The target was the DNA mimic protein DMP19 C-terminal domain-containing protein from the PVC group.

Target sequence: MPLTEADMIWNRACGDDQLRDLPGDRALANLLRAHGLVMNGGVQHSVECLTPEQLSDAEAGYRYYGFDRVASLLSRARRIDSAGYHIEHLEHYEVEFDKEYSQLIPDDEFLADRFEERLKSNPSDFAPLRAKDMVKG

Starting nanobody, numbered sequentially like the target: EVQLVESGGGVVQPGGSLRLSCAASGSSVSTNVMAWYRQAPGKQRELVALIVPNGITQSADSVKGRFTISRVNAKDTVYLQMNSLRPEDTALYYCYMRSISGGIRYDYWGQGTLVTVSS

Here is the predicted structure of the unmutated complex.
């Protein structure tokens, strides 16, 4: 089954050879790094693993694709006091943050649809496909 | 199997210093939340300091400025440098790791190392 242009740009943003010069590519790469961590271990896991710079970049990436509420969620999850790291309190916050994330981004298809809408409306925000982008599928 | 082994506890006079070590095996200190907790007689276990994978540290207000958590990833070891020790710091100190594997959270605890601050 052949990959679409959108599929190839998405795959490029996930890989080692990602492009970050144009706003759409940069936003996608930064968003997907955070999203991957959320899918692996939850919202709290994501904010603990990302550097402050990477987290700020992820927030901007989410906002670029219209996910302002997710960006705010990550910002709230980053603000940790010592009471939040008592085991009983941390489990409560983790459950609530993950529930909110899944309500805002129910699945990867929802996220991909927003990316594809932006690709159609702002194609100049994304670099042209390179030959190596077309063989990664 | 994850194991945490603390060492470095002992008896020290007020104002003294100690350095606690926690050697981890079975998982990496660089990819997990690592922390020190303590429990004094008759009190609840409390967080002392933590370090998250991205390197940010946090300390309880009662030890801020006196205790420093650090790690050496190549040795899979976490440290607690304890300066200006006070009698109220007397407690059993536990190393803690929170690990996420396959989307599941695991909590690991060491057996503890005793710190006694007495005149």
């Amino acid at each position: 089954m052949p990959l679409t242009e959108a599929d190839m740009i998405w795959n490029r943003a996930c890989g080692d050879d990602q492009l970050r010069d144009l706003p759409g590519d940069r936003a996608l790469a930064n968003l997907l790094r955070a999203h991957g961590l959320v899918m692996n271990g939850g919202v709290q896991h994501s904010v603990e693993c990302l550097t402050p710079e990477q987290l700020s970049d992820a927030e901007a990436g989410y906002r670029y694709y219209g996910f302002d509420r997710v960006a705010s969620l990550l910002s709230r999850a980053r603000r940790i006091d010592s009471a939040g790291y008592h085991i009983e309190h941390l489990e409560h916050y983790e459950v609530e943050f993950d529930k909110e994330y899944s309500q805002l981004i129910p699945d990867d298809e929802f996220l991909a649809d927003r990316f594809e809408e932006r690709l159609k409306s702002n194609p100049s925000d994304f670099a042209p496909l390179r030959a190596k982008d077309m063989v990664k599928g | 199997e994850v194991q945490l082994v603390e060492s470095g506890g002992g008896v020290v006079q007020p104002g003294g210093s100690l350095r606690l070590s926690c050697a981890a095996s079975g998982s990496s200190v660089s990819t997990n939340v690592m922390a020190w907790y303590r429990q004094a007689p008759g009190k609840q276990r409390e967080l002392v300091a933590l370090i998250v994978p991205n390197g940010i540290t946090q300390s309880a207000d009662s030890v801020k400025g006196r205790f420093t958590i650090s790690r050496v990833n190549a040795k899979d070891t976490v440290y607690l440098q304890m300066n200006s020790l006070r009698p109220e710091d007397t407690a059993l100190y536990y190393c803690y790791m929170r690990s996420i594997s396959g989307g599941i959270r695991y909590d690991y605890w060491g057996q503890g190392t005793l710190v006694t601050v007495s005149s």

All structures and binding effects were computed rather than measured, and could be mistaken.

## Candidate 1

With P to A at position 53 and R to K at position 105, the binder was predicted to engage the target less strongly than the starting design, the current lead. P53 in CDR2 had rested against target E48 and C49, and R105 in CDR3 had formed a salt bridge with target E94. Lysine kept the charge with less reach, but no reliable pose emerged to show its contacts.

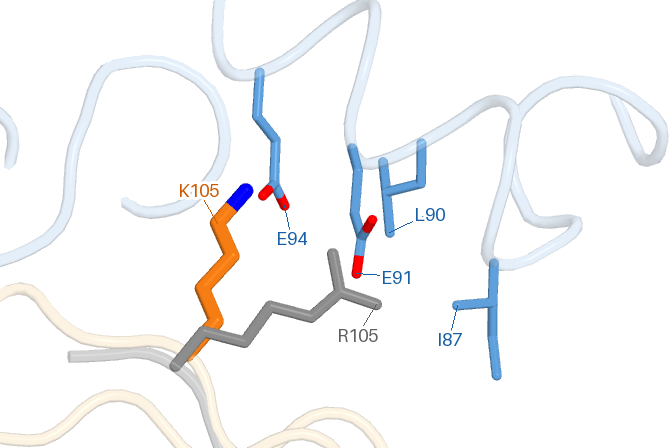
R to K at position 105, overlaid on the lead's pose near target E94, with the old side chain gray, the new orange and target residues blue. In every panel, a dashed line is a polar contact in that particular model; a bond that most other predictions lack is treated as absent in the text.

## Candidate 2

I to L at position 100 and R to M at position 105 were classed as reducing predicted affinity. I100 in CDR3 had lain against target G41 and H45. The pose became uncertain, perhaps because neutral methionine could not pair with target E94.

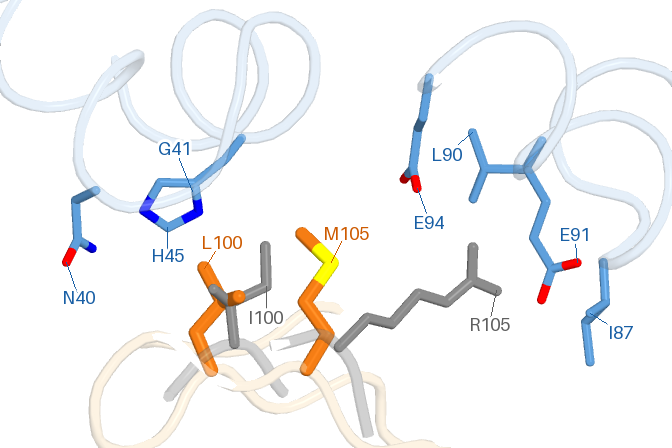
L100 and M105 overlaid on the lead's pose near target G41, H45 and E94.

## Candidate 3

L to F at position 50 and R to M at position 98 made the binder inferior to the current lead in predicted binding. Binder L50 in CDR2 had touched target Y85, while R98 in CDR3 had bridged target E48 and E94 and contacted L90. Losing a charge between two carboxylates plausibly hurt, though the new contacts were unresolved.

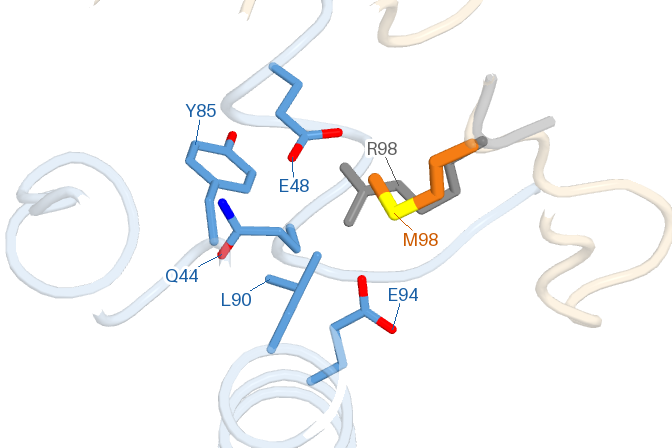
M98 overlaid on the lead's pose near target E48, L90 and E94.

## Candidate 4

Swapping P to N at position 53 and N to K at position 54 left a weaker predicted binder. N54 in CDR2 had hydrogen-bonded to the backbone of target V47, E48 and L50. A long lysine probably could not reproduce that short amide's network, and no dependable pose was found.

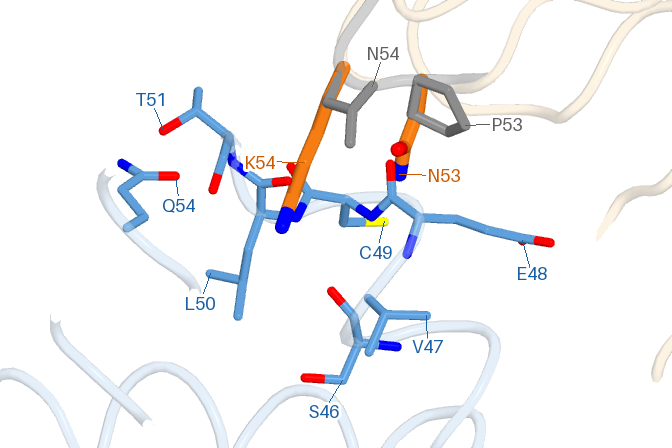
N53 and K54 overlaid on the lead's pose near target V47, E48, C49 and L50.

## Candidate 5

The variant with L to F at position 50 and R to Y at position 98 engaged the target less strongly in the prediction. Its placement was uncertain. Like methionine, tyrosine offered no charge for target E48 and E94, but both variants also carried F50, so the causes could not be separated.

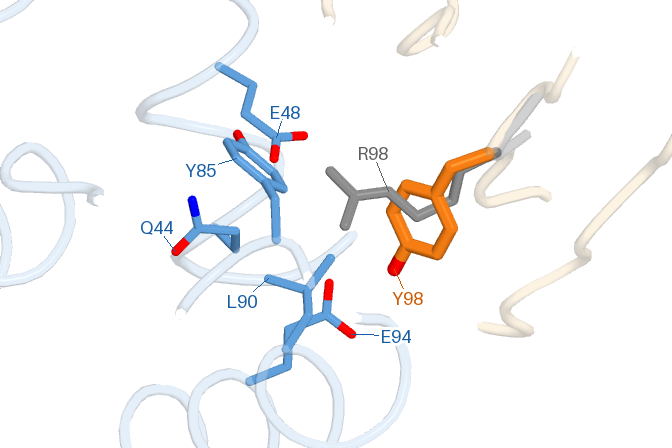
Y98 overlaid on the lead's pose near target E48 and E94.

## Candidate 6

Y to W at position 96 and R to F at position 105 fell into the predicted affinity-reducing class. Y96 in CDR3 had made no consistent target contact. Without a trustworthy pose, the removed salt bridge to target E94 was only the likelier explanation.

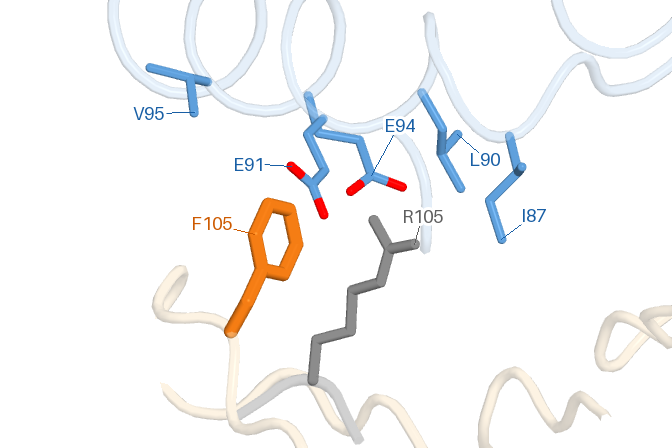
F105 near target L90, E91 and E94.

## Candidate 7

For modelled binding, I to T at position 56 and R to Y at position 105 put the binder below the current lead. I56 in CDR2 had leaned on target P52. Threonine offered less nonpolar surface and tyrosine no charge for target E94; either might explain the unsettled pose.

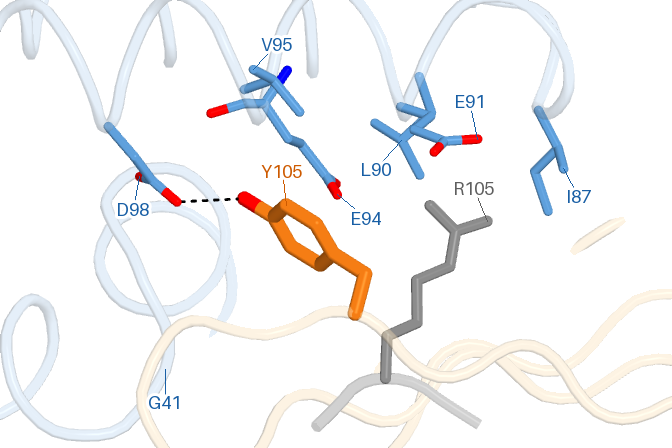
Y105 near target G41, E91 and E94.

## Candidate 8

Changing V to Y at position 52 and I to V at position 100 gave a weaker expected binder, with no convincing pose. V52 in CDR2 had sat against target E48, where a ring might have been crowded. Valine at 100 also had less surface for target G41 and H45.

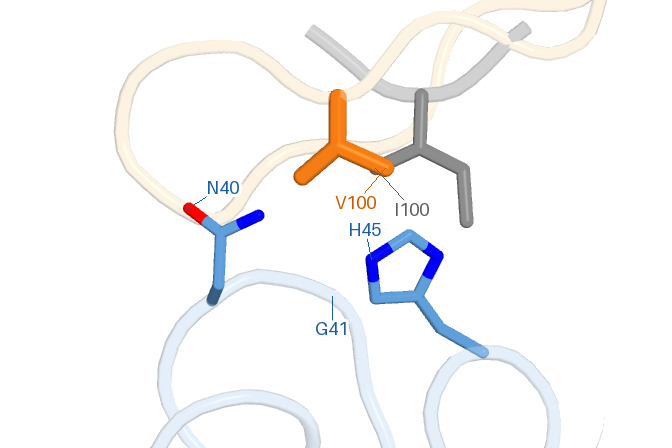
V100 near target N40, G41 and H45.

## Candidate 9

With V to A at position 33 and R to Y at position 98, the binder was computed to engage less strongly. V33 in CDR1 had only grazed target E48. The pose was again uncertain, this time without F50, strengthening the inference that R98's salt bridges mattered.

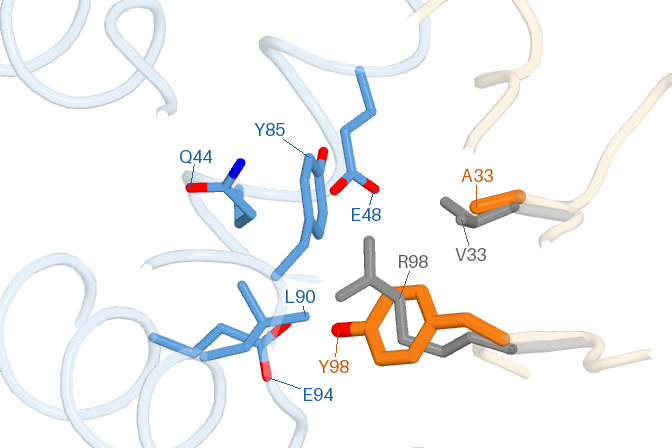
A33 and Y98 overlaid on the lead's pose near target E48, Y85 and E94.

## Candidate 10

N to H at position 54 and R to Y at position 98 were classified as lowering predicted affinity. Histidine can hydrogen-bond, but its ring might not have suited the target backbone around E48. With R98's charge also gone and no secure pose, neither edit could be singled out.

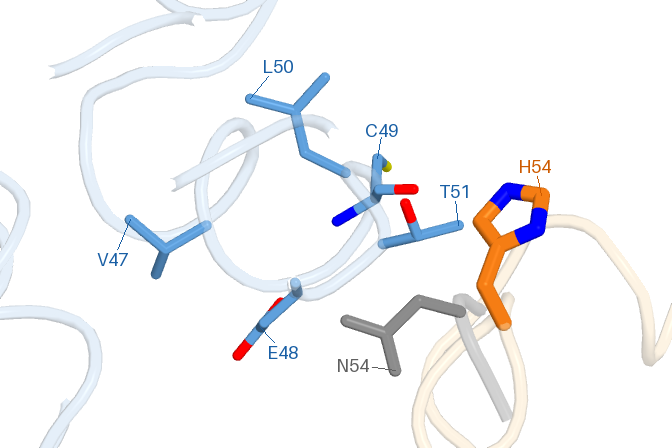
H54 overlaid on the lead's pose near target V47, E48 and L50.

## Candidate 11

Q to L at position 58 and G to A at position 102 made the binder far superior to the current lead in predicted binding. Q58 in CDR2 had hydrogen-bonded to the backbone of target I80 and S82 and touched D81. Leucine gave up those bonds and nestled against target I80, D81 and Y85, suggesting that this patch favored nonpolar packing. Binder V33 also settled onto target E48.

Position 102 in CDR3 made no consistent contact before or after, though alanine might have stiffened the loop. Both edits were carried forward in the new lead.

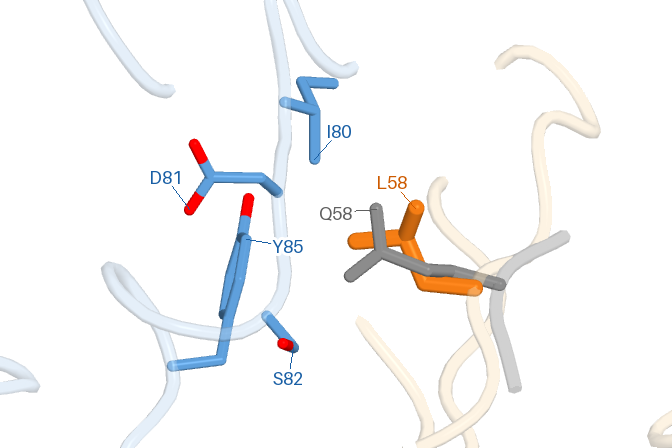
Q to L at position 58 near target I80, D81, S82 and Y85.

## Candidate 12

Swapping I to R at position 56 and L to W at position 58 left a much weaker predicted binder. I56 had only brushed target P52 in the current lead. Tryptophan was possibly too bulky for leucine's place beside target I80 and Y85, but the pose was too doubtful to tell.

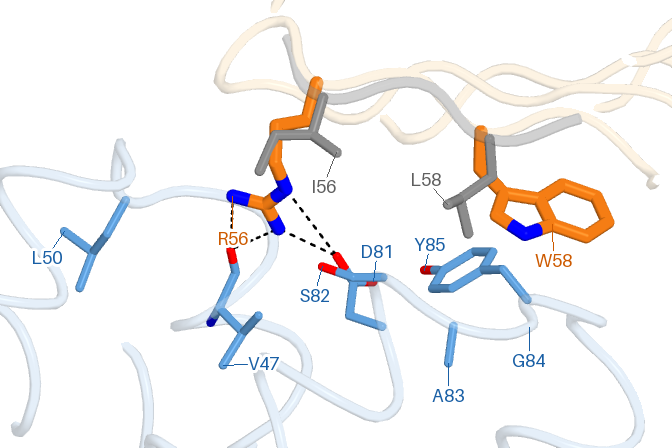
R56 and W58 near target D81, S82 and Y85.

## Candidate 13

The variant with L to Y at position 50 and L to K at position 58 was predicted to engage far less strongly. Both leucines had contacted target Y85. Added bulk at 50 or charge at 58 could have disrupted that packing, and no credible pose remained.

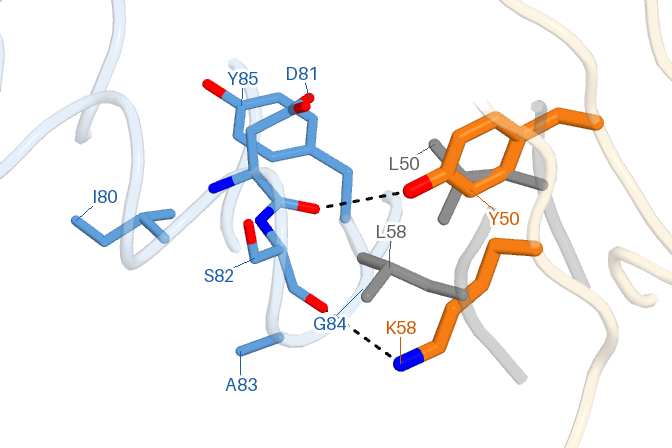
Y50 and K58 near target I80, D81 and Y85.

## Candidate 14

I to P at position 100 and R to Y at position 105 were classed as sharply reducing predicted affinity. In the current lead, I100 touched target N40, G41 and H45, while R105 bonded to the target's G41 backbone and E94. Proline might have distorted CDR3 as tyrosine removed the charge; the pose was unresolved.

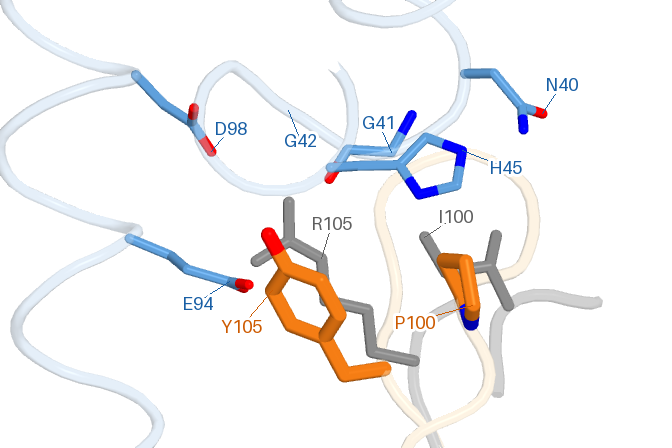
P100 and Y105 overlaid on the lead's pose near target G41, H45 and E94.

## Candidate 15

In computed binding, N to V at position 54 and R to T at position 105 left the binder far inferior to the current lead. Valine's side chain could not hydrogen-bond to the target backbone, and threonine could not form a salt bridge with target E94. Either loss might explain why no firm pose appeared.

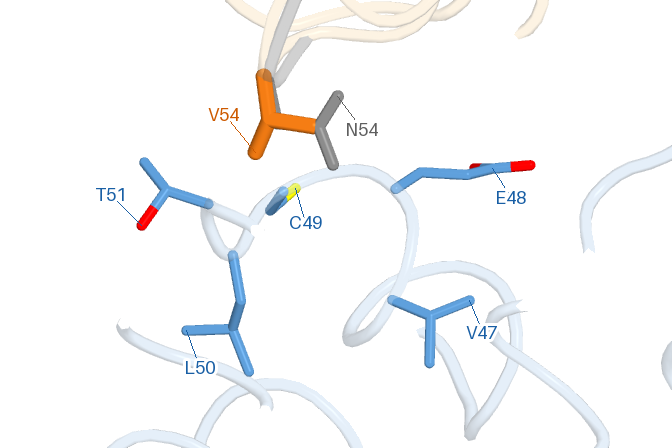
V54 overlaid on the lead's pose near target V47, E48 and L50.

## Candidate 16

Exchanging L to V at position 50 and I to Y at position 100 produced a much stronger predicted binder. Y100 kept isoleucine's packing against target N40, G41 and H45 and added hydrogen bonds to the G41 backbone and E94. A ring with a polar tip apparently suited this site.

The smaller V50 still touched target Y85 and perhaps allowed a closer approach: binder V33 gained contact with target Y85, and framework L47 with target Y85 and H86. Neither edit was tested alone, and both were carried forward in the new lead.

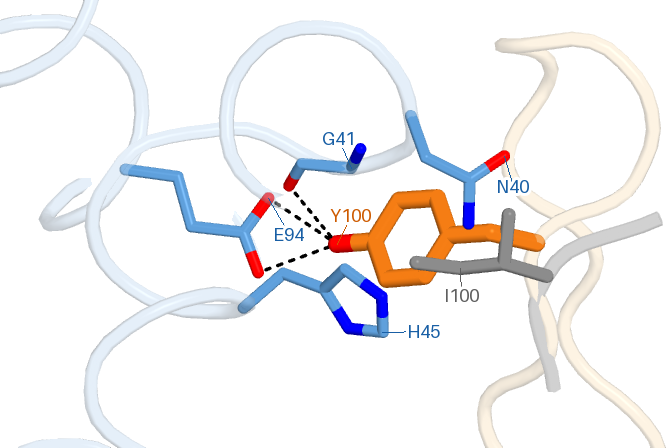
I to Y at position 100 near target N40, G41, H45 and E94.

## Candidate 17

With V to F at position 52 and I to Q at position 104, the binder engaged far less strongly in the prediction. F52 still met target E48, while Q104 in CDR3 lost isoleucine's faint contact with target N40. The pose shifted, possibly to accommodate the ring. Binder L47 and V50 gained target I87, but V33's contact and Y37's hydrogen bond with target Y85 disappeared, as did L47's contact with target S82.

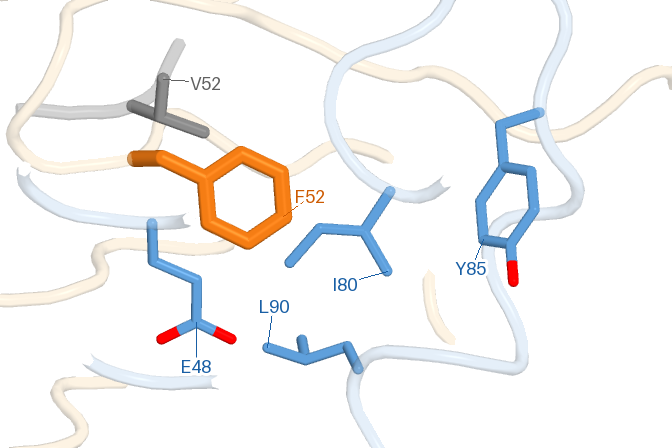
F52 near target E48, I80, Y85 and L90.

## Candidate 18

V to N at position 33 and V to M at position 50 were classified as greatly reducing predicted affinity. N33 traded packing against target E48 and Y85 for a hydrogen bond to E48. M50 still touched target Y85, but binder L47 lost target H86. The new bond apparently did not repay the lost packing.

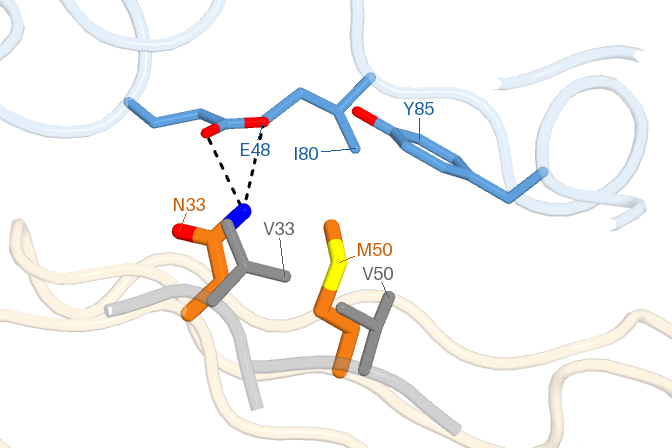
N33 and M50 near target E48, I80 and Y85.

## What the predictions favored

Candidate 16 was the best overall, carrying V50, L58, Y100 and A102, with a confidently modelled interface and far better predicted binding than the start.

Final sequence: EVQLVESGGGVVQPGGSLRLSCAASGSSVSTNVMAWYRQAPGKQRELVAVIVPNGITLSADSVKGRFTISRVNAKDTVYLQMNSLRPEDTALYYCYMRSYSAGIRYDYWGQGTLVTVSS

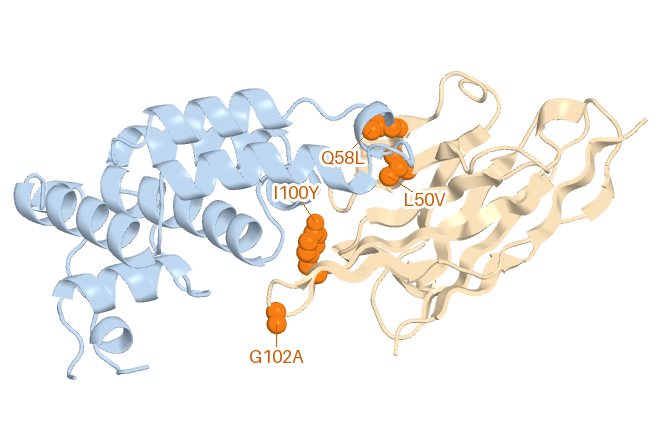
The final complex, with the target pale blue, the binder pale orange and side chains differing from the start as orange spheres.

The predictions favored compact nonpolar side chains around target Y85: binder V33, L47, V50 and L58. Framework Y37 hydrogen-bonded to that residue's backbone, and both Y37 and W109 rested on target I87. Beside target E48 and C49, they favored small V52 and P53, with N54's amide bonding to the target backbone.

The acidic patch suited arginines, with binder R98 bridging target E48 and E94, and R105 also pairing with E94. Position 100 suited a tyrosine that could both pack and hydrogen-bond.

Because edits came in pairs, individual preferences remained inferences. The predictions argued against replacing either arginine or N54, placing rings at binder positions 50 or 52, making position 33 polar, or adding bulk or charge at position 58.